Nanobody substitutions against the DUF4351 domain-containing protein of Nocardia cyriacigeorgica

The surface of the target that this nanobody covers is mostly greasy, with acidic side chains set among the hydrophobic ones. It is built from helices and the loops beside them, and it lies in the second half of the chain. The target is the DUF4351 domain-containing protein from Nocardia cyriacigeorgica, possibly one domain of it. Everything below, structures and outcomes alike, was computed by a model that judges interfaces; nothing was measured.

Target sequence: MTTAERLMAQGRAEGMAEGEMRGQREVLLLLLEAKFGLLPPGVVAAVRTADPAEQWVWARRVVMAWTLGDVFSWSSWDEGEMRGARSAVTGLLKTRFGELPIEFESMVQAADSDQLRMWGRRILTESTIEDVFA

Starting nanobody: QVQLQESGGGLVQAGGSLRLSCAASGNTFGIIFMGWYRQAPGKERELVAGIFNERTRVYADSVKGRFTISRDNAKNTVYLQMNSLKPEDTAVYYCAVLQRLRPYTEDYYSYWGQGTQVTVSS

Folding the sequences together gives this model.
């Protein structure tokens, strides 16, 4: 690798980091629109002006968010949203971990929204079902 | 094999309290869940409260704020403190235990108590 090639690779890496942050904001907006439909202008502005820490929190939430409010922590879920969330978490558990003892399904059916949000995220990252419910 | 001994049921007036106990004996290694289900006449059995891995607690919506589940790990005993009891809490209450003897396997064993009647009169 020549000195010029090394300098150009360094410049590309630095530009890619800045471009990645801008791209992440635009991808988050696209995901939000795809999942929730036309976004309020305030939401669009909030995403485009968010600091990186907030952006990462919201991006992680989009995967398991049931409503636009879930992404931004605006509201509690209503009964229909709770039923949907409980059903989806049960399905994700079975998809990842196979057939489960009824006790795990029972726990999901008794879960509140905070537990469902937490367990839903852990299904993506934890290696065992016990760690999901820890 | 796990044996379950339930106690603490009975008749109580509305607004009263009861405390259910369930002691697990026998081969108790690997118990990862202990909890209480209930079944009223003509209704499906439902989870009332459970403890997963001695830390994570769940409660049915209908009992939140009134019932408290706890576990004494040294005795392998789970308790359900039932306060502010209502006639609709009338049911047979069943202790449930889930055991996993080997980590990282799918070999789970479920055990159920014989049930204890809780009757709440108006």
């Amino acid at each position: 690798m020549t000195t010029a090639e090394r300098l150009m690779a360094q410049g590309r890496a630095e530009g890619m980091a800045e471009g990645e942050m801008r791209g992440q904001r635009e991808v988050l907006l696209l995901l939000l629109e795809a999942k929730f439909g036309l976004l309020p202008p305030g939401v669009v502005a909030a995403v485009r002006t968010a600091d990186p820490a907030e952006q990462w929190v919201w991006a992680r939430r989009v995967v398991m968010a049931w409503t636009l409010g879930d992404v931004f922590s605006w509201s509690s879920w209503d009964e229909g949203e709770m039923r949907g969330a409980r059903s989806a978490v049960t399905g994700l558990l079975k998809t990842r971990f196979g057939e489960l003892p009824i006790e795990f399904e029972s726990m999901v059916q008794a879960a509140d929204s905070d537990q469902l949000r937490m367990w839903g995220r852990r299904i993506l990252t934890e290696s065992t079902i016990e760690d999901v419910f820890a | 094999q796990v044996q379950l001994q339930e106690s603490g049921g009975g008749l109580v007036q509305a607004g009263g309290s009861l405390r259910l106990s369930c002691a697990a004996s026998g081969n108790t290694f690997g118990i990862i869940f202990m909890g209480w289900y209930r079944q009223a006449p003509g209704k499906e059995r439902e989870l009332v409260a459970g403890i997963f891995n001695e830390r994570t607690r769940v409660y049915a919506d209908s009992v939140k704020g009134r019932f408290t589940i706890s576990r004494d790990n040294a005795k392998n005993t789970v308790y359900l403190q039932m306060n502010s009891l209502k006639p609709e809490d009338t049911a047979v209450y069943y202790c449930a235990v889930l055991q996993r003897l080997r980590p990282y396997t799918e070999d789970y064993y479920s055990y159920w108590g014989q049930g204890t009647q809780v009757t709440v009169s108006s």

Residues are numbered sequentially along each chain, not by an antibody scheme. On the target, F97, F104, M107, W119, I129 and F133 supply much of the hydrophobic area, while E103 and E130 supply negative charge. In the starting model, binder residues F33 (CDR1), F52 and V58 (CDR2) and L98 and Y108 (CDR3) lay against the greasy parts. Binder T56 and S110 made side-chain hydrogen bonds, R100 paired with target E130, and framework residues Y37 and L47 met target S106. Each mutant below was built on the running best, which at first was this starting design.

The first mutant was Y59F+E106N+Y108G. In CDR2, Y59 only grazed target A110. In CDR3, E106 brushed F97, and Y108 lay against P101 and F104. The modelled interface deteriorated, and the starting design remained the running best. The model did not settle on a reliable placement, so the new contacts cannot be read. One plausible factor is that glycine at 108 removes the whole aromatic side chain from a hydrophobic patch, though the three substitutions were not separated.

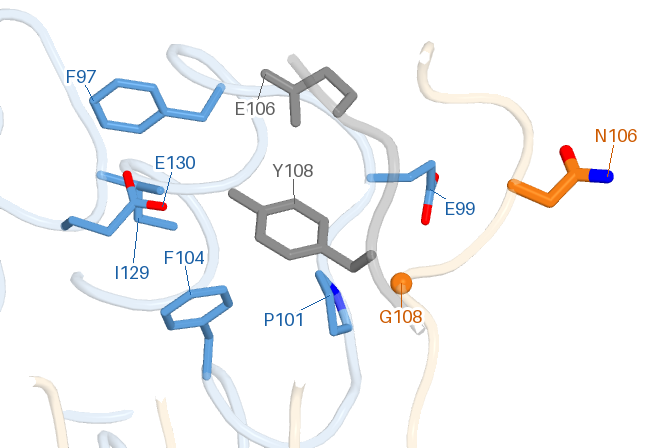
E106N and Y108G laid onto the earlier pose, with old side chains in gray, new ones in orange and target residues F97, E99, P101, F104, I129 and E130 in blue. These views use one predicted model apiece and draw its polar contacts as dashes; the text follows the consensus of the predictions, so the two can differ.

Next came L98Y+R100L+Y104F, all in CDR3. L98 packed against target P101, E103 and F104; R100 formed a salt bridge with E130; Y104 rested on T128. This mutant also made the modelled interface deteriorate and was not carried forward. Its pose was uncertain too. Leucine at 100 cannot pair with the acidic E130, which may have contributed, but the other two changes could matter as much.

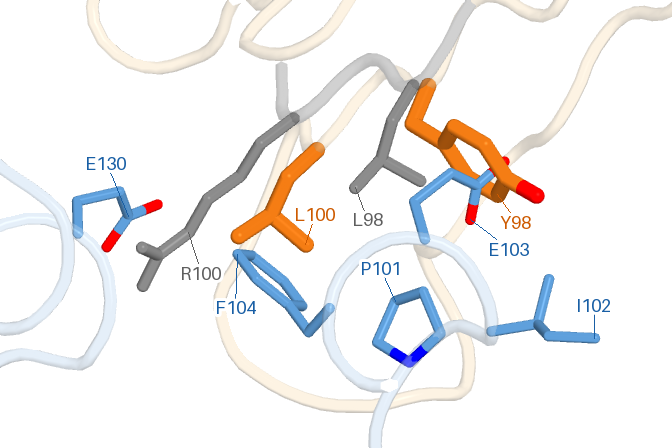
L98Y and R100L laid onto the earlier pose, near target residues P101, I102, E103, F104 and E130.

L98I+Y104F kept R100 and made a gentler change at 98, swapping one aliphatic side chain for another of the same size. The old contacts were those just described: L98 on P101, E103 and F104, and Y104 on T128. Again the modelled interface deteriorated, and the running best stood. With no trustworthy pose, the cause is open; isoleucine's different branching may fit the L98 pocket less well, or the loss of the Y104 hydroxyl may count.

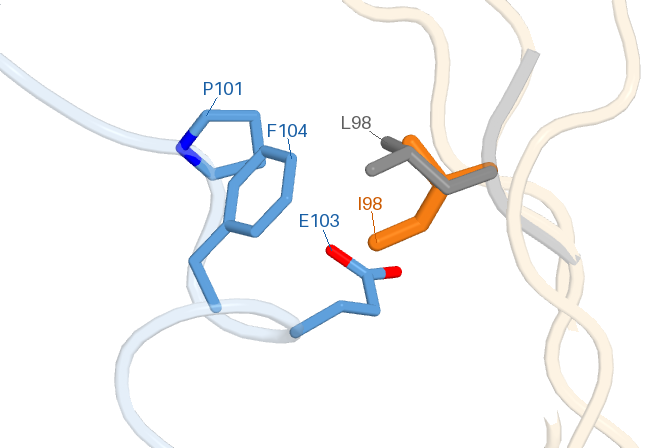
L98I laid onto the earlier pose, near target residues P101, E103 and F104.

Y104D tested position 104 alone, replacing the tyrosine that rested on target T128 with a small acidic residue. The modelled interface improved, and this mutant became the running best. D104 itself had no steady contact with the target. Elsewhere, binder I32 now packed against E130, and Y108 gained a hydrogen bond to E130. The direct contact at 104 was evidently dispensable in the model, and the gain may come from these neighbouring adjustments.

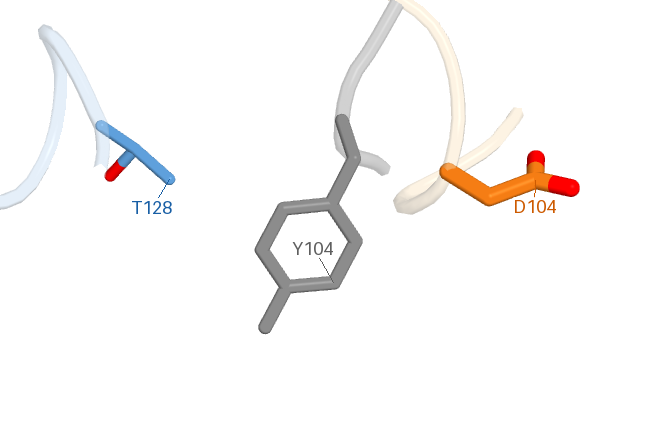
Y104D beside target residue T128.

I32D+F33M+Y59Q then changed two neighbours in CDR1 and one residue in CDR2. I32 lay against target E130, F33 packed on E103 and M107, and Y59 barely reached A110. The modelled interface deteriorated sharply, so Y104D was kept as the running best. No dependable pose emerged. An aspartate at 32 would put negative charge near the acidic E130, a likely penalty, although the loss of the F33 ring could be equally to blame.

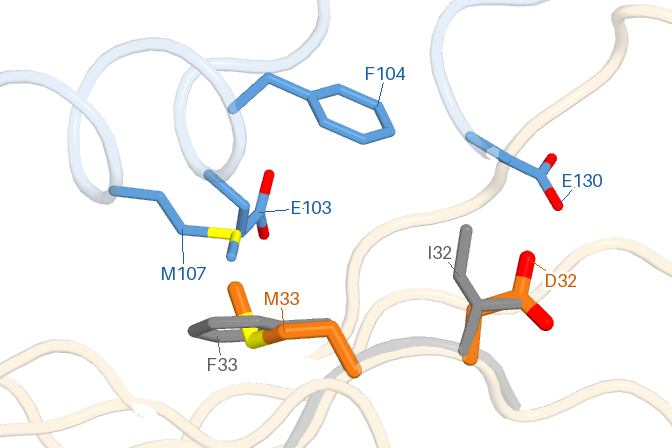
I32D and F33M laid onto the earlier pose, near target residues E103, F104, M107 and E130.

T56D+Y59S stayed within CDR2. The T56 side chain hydrogen-bonded to the backbone of target F133, while Y59 made only its glancing contact with A110. This mutant fared far worse in the model and was set aside. Its contacts could not be assigned with confidence. Aspartate replaces a neutral hydroxyl with a negative charge, which probably disturbs the T56 interaction, but Y59S changed at the same time.

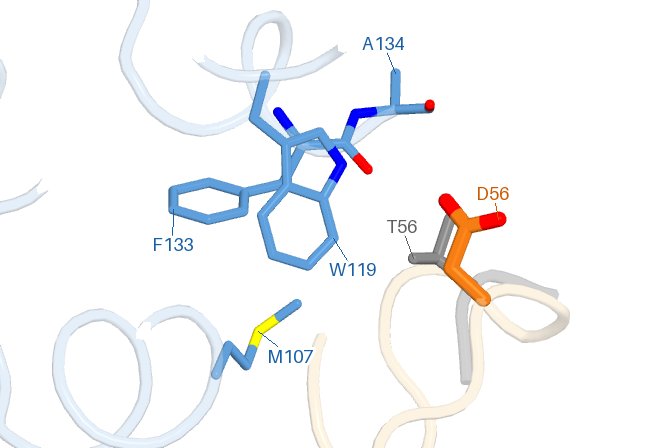
T56D near target residues M107, W119, F133 and A134.

In F33V+S110Q, one substitution fell in CDR1 and the other in CDR3. F33 packed on target E103 and M107, and the S110 side chain hydrogen-bonded to E103. The modelled interface deteriorated by a large margin, leaving the running best as it was. The mutant's pose was unclear. Valine covers less hydrophobic area than phenylalanine and glutamine is bulkier than serine, so either change could have hurt.

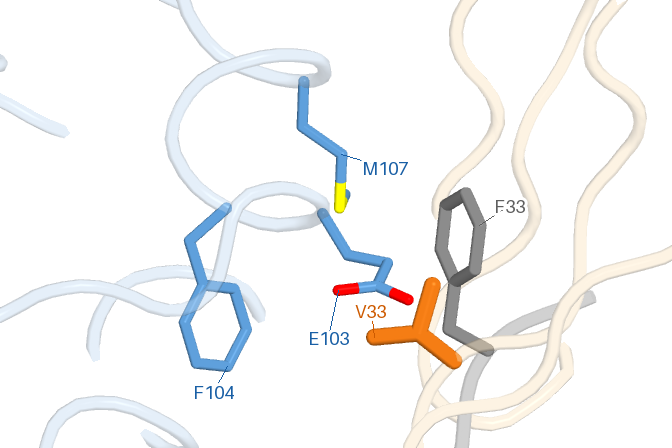
F33V near target residues E103, F104 and M107.

T56K+L98I+Y108L returned to three contact positions. T56 held its side-chain hydrogen bond to the F133 backbone, L98 packed on P101, E103 and F104, and Y108 packed on P101 and F104 while hydrogen-bonding to E130. A large predicted loss followed, and nothing was carried forward. The model offered no reliable new contacts. Leucine at 108 stays hydrophobic but lacks the hydroxyl and the ring, one possible cost among three.

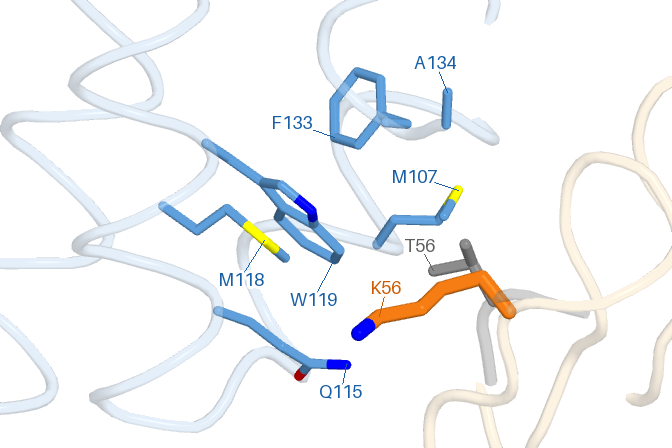
T56K laid onto the earlier pose, near target residues M107, Q115, M118, W119, F133 and A134.

With T56V+Y59F+S110L, hydroxyl groups disappeared from all three positions. Those of T56 and S110 had hydrogen-bonded, to the F133 backbone and to the E103 side chain respectively; Y59 had merely grazed A110. The modelled interface again became much worse, and the running best did not change. The pose was not dependable. Valine is close to threonine in size but cannot make its hydrogen bond, so lost polarity is a reasonable suspect, here or at 110.

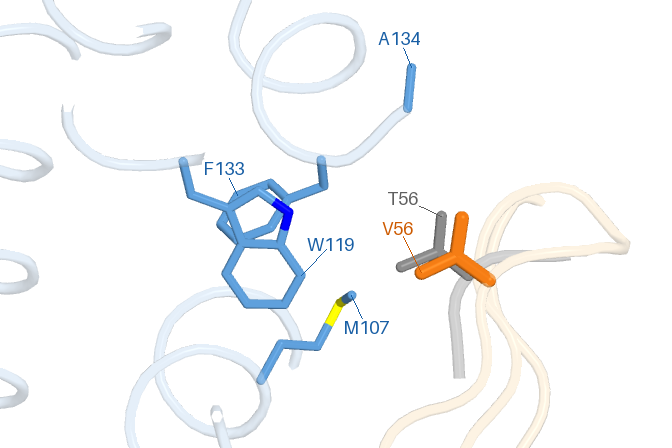
T56V laid onto the earlier pose, near target residues M107, W119, F133 and A134.

F52W+L98I+Y108R enlarged one aromatic side chain and replaced another with a charged one. F52 sat against target F104, M107, E130 and F133; L98 and Y108 held the contacts already given. The result was a steep predicted decline, and the mutant was dropped. Without a settled pose the blame cannot be divided. Arginine is a poor match for the greasy P101 and F104, while tryptophan may simply be too large at 52.

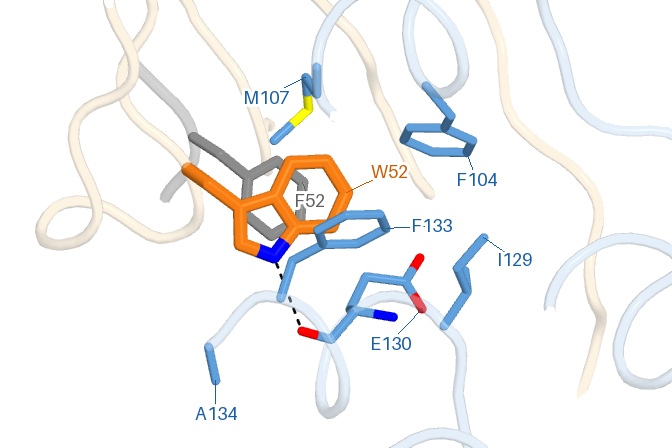
F52W near target residues F104, M107, I129, E130, F133 and A134.

F52V tested that CDR2 position by itself, cutting back the side chain that touched F104, M107, E130 and F133. The modelled interface held level, neither improving nor deteriorating appreciably, and the running best was retained. V52 still packed on M107, E130 and F133 but no longer on F104. I32 picked up F104 instead, T56 packed on F133, and N53 hydrogen-bonded to the backbone of E130. These compensations probably offset the smaller side chain.

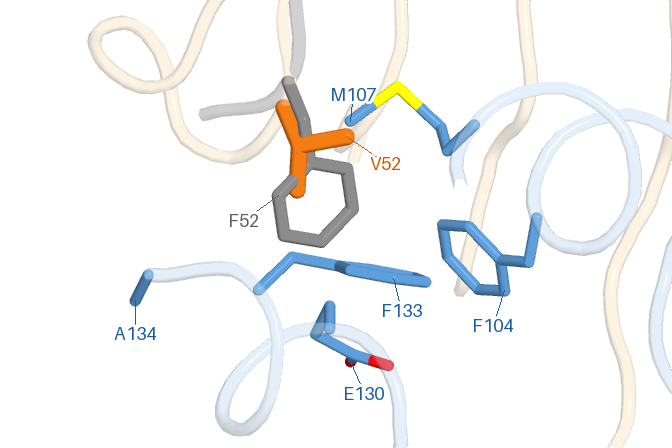
F52V near target residues F104, M107, E130, F133 and A134.

V58I+L98K+Y108R combined a small enlargement in CDR2 with two positive charges in CDR3. V58 packed on target M107, A110 and W119, L98 on P101, E103 and F104, and Y108 on P101 and F104 with a hydrogen bond to E130. Predicted binding fell far below that of the running best, which stayed in place. The new pose could not be trusted. Putting charged side chains where two hydrophobic contacts had been is the likeliest problem, though V58I is not cleared.

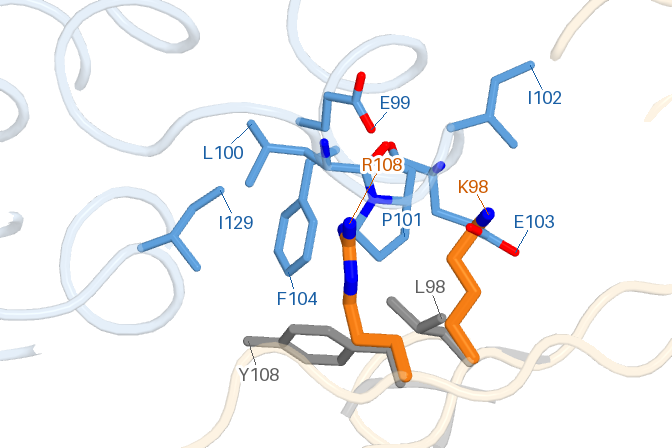
L98K and Y108R laid onto the earlier pose, near target residues E99, L100, P101, I102, E103, F104 and I129.

I32V+F52M+R57I altered CDR1 and CDR2 together. I32 packed on E130, F52 on F104, M107, E130 and F133, and R57 hydrogen-bonded to Q115 through its own backbone. The modelled interface improved, and the triple mutant became the running best. V32 and M52 preserved the contacts of the residues they replaced, and the backbone bond at 57 survived; V58 lost its packing on W119. Methionine is flexible and hydrophobic, which may suit this patch, but the contacts do not show which substitution helped.

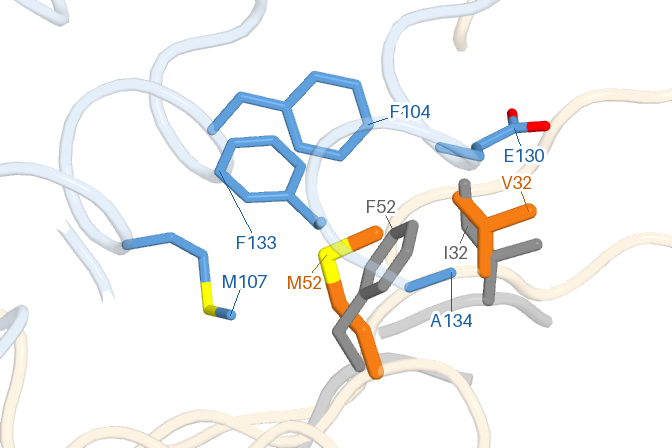
I32V and F52M near target residues F104, M107, E130, F133 and A134.

N53R+E54G+P103R made the binder more positive. N53 lightly touched target E130, F133 and A134, whereas E54 and P103 had no steady contact. The modelled interface improved once more, and this became the running best. R53 formed a salt bridge with E130, a natural pairing of opposite charges. G54 and R103 stayed clear of the target. R100 now packed on T128, and E106 packed on F97 and hydrogen-bonded to the backbone of I129, while Y108 lost its bond to E130. The salt bridge is the clearest candidate for the gain, but it was not tested alone.

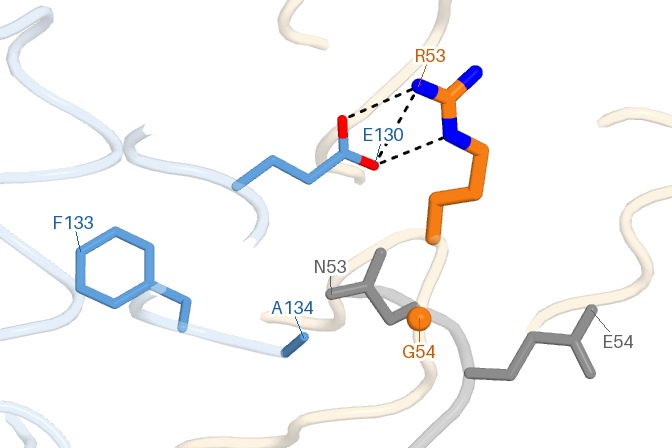
N53R and E54G near target residues E130, F133 and A134.

S110Y isolated a position that had so far changed only in company. The small S110 side chain hydrogen-bonded to target E103. The modelled interface deteriorated severely, and the running best was kept. The pose was too uncertain to give new contacts. Tyrosine also carries a hydroxyl, so the likely trouble is its bulk.

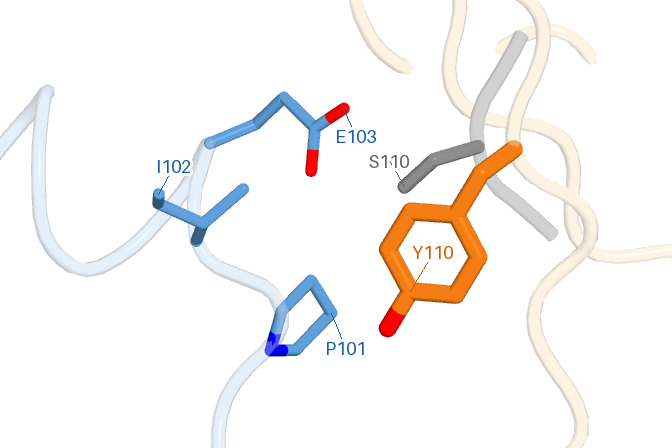
S110Y near target residues P101, I102 and E103.

R55G+I57T followed in CDR2. R55 had no steady contact with the target, and I57 reached Q115 only through a backbone hydrogen bond. The modelled interface improved, and the pair was carried forward as the running best. G55 still made no steady contact, and T57 kept the same backbone bond. The listed contacts therefore do not explain the gain.

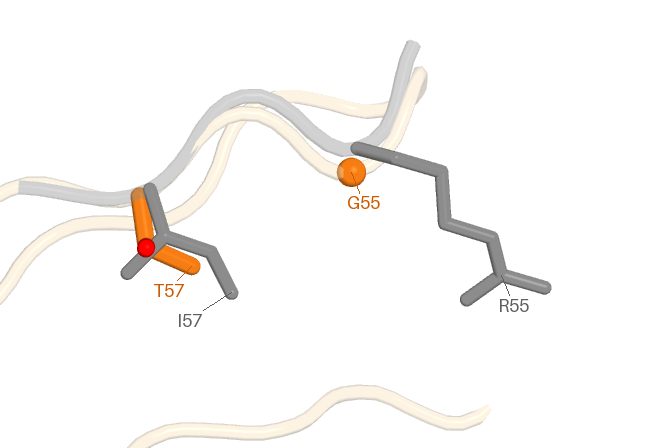
R55G and I57T, with no target residue close enough to be drawn.

T57I undid half of that pair, restoring isoleucine at 57 while leaving G55 in place. The backbone hydrogen bond from T57 to Q115 was the contact at stake. The modelled interface was essentially unchanged, and T57 was retained. I57 made the same bond, as expected when the backbone does the work. By inference, most of the preceding gain came from R55G.

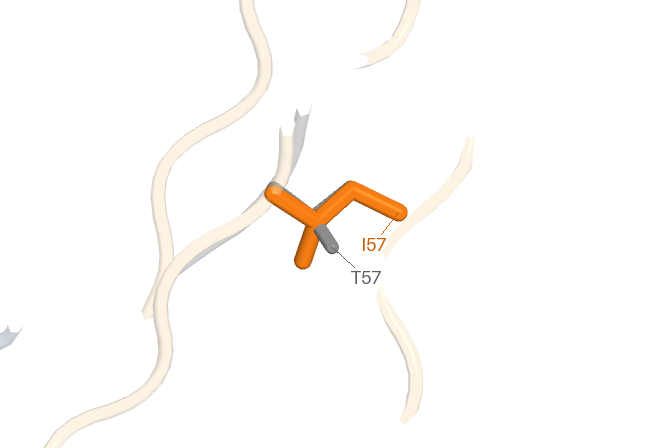
T57I, with no target residue close enough to be drawn.

D107E lengthened an acidic side chain in CDR3 that had no steady contact with the target. The modelled interface stayed about where it was, so D107 remained. E107 did not gain a steady contact either. Keeping the charge at a position that does not touch the target plausibly explains the small effect.

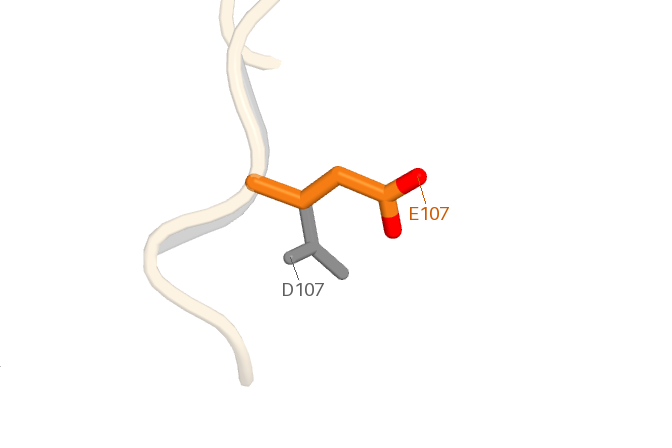
D107E, with no target residue close enough to be drawn.

The best design overall was therefore the one completed by R55G+I57T. Relative to the start it carries I32V, F52M, N53R, E54G, R55G, R57T, P103R and Y104D, and its predicted interface is far better.

Final nanobody: QVQLQESGGGLVQAGGSLRLSCAASGNTFGIVFMGWYRQAPGKERELVAGIMRGGTTVYADSVKGRFTISRDNAKNTVYLQMNSLKPEDTAVYYCAVLQRLRRDTEDYYSYWGQGTQVTVSS

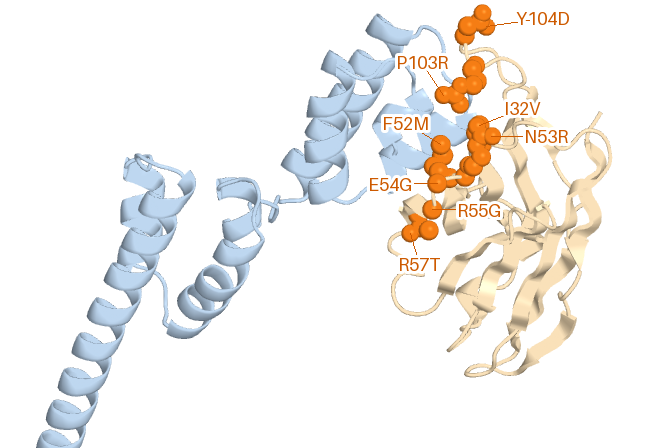
The whole final complex, with the target in pale blue, the binder in pale orange and the side chains that differ from the start as orange spheres.

What this target wants, as far as the predictions favor anything, is a hydrophobic core with a few well-placed polar contacts. Binder position 52 should be hydrophobic: methionine served well in a combination, and valine alone matched phenylalanine. Position 32 accepted a small aliphatic residue beside E130. F33, V58, L98 and Y108 are best left alone, since every mutant that changed them fared worse, although none was tested singly. At 53, arginine is favored as a partner for the acidic E130.

Position 110 calls for a small polar residue; S110Y alone was very costly, and larger replacements also failed in combination. Threonine at 56 looks worth keeping for its side-chain hydrogen bond, with the caution that its replacements always came with others. At 57 the backbone makes the contact, so the side chain can vary. Away from direct contact, glycine at 55 and aspartate at 104 were favored, a reminder that a residue need not touch the target to matter. The things to avoid are bulk at 110 and, more tentatively, negative charge near E130 and positive charge at 98 or 108.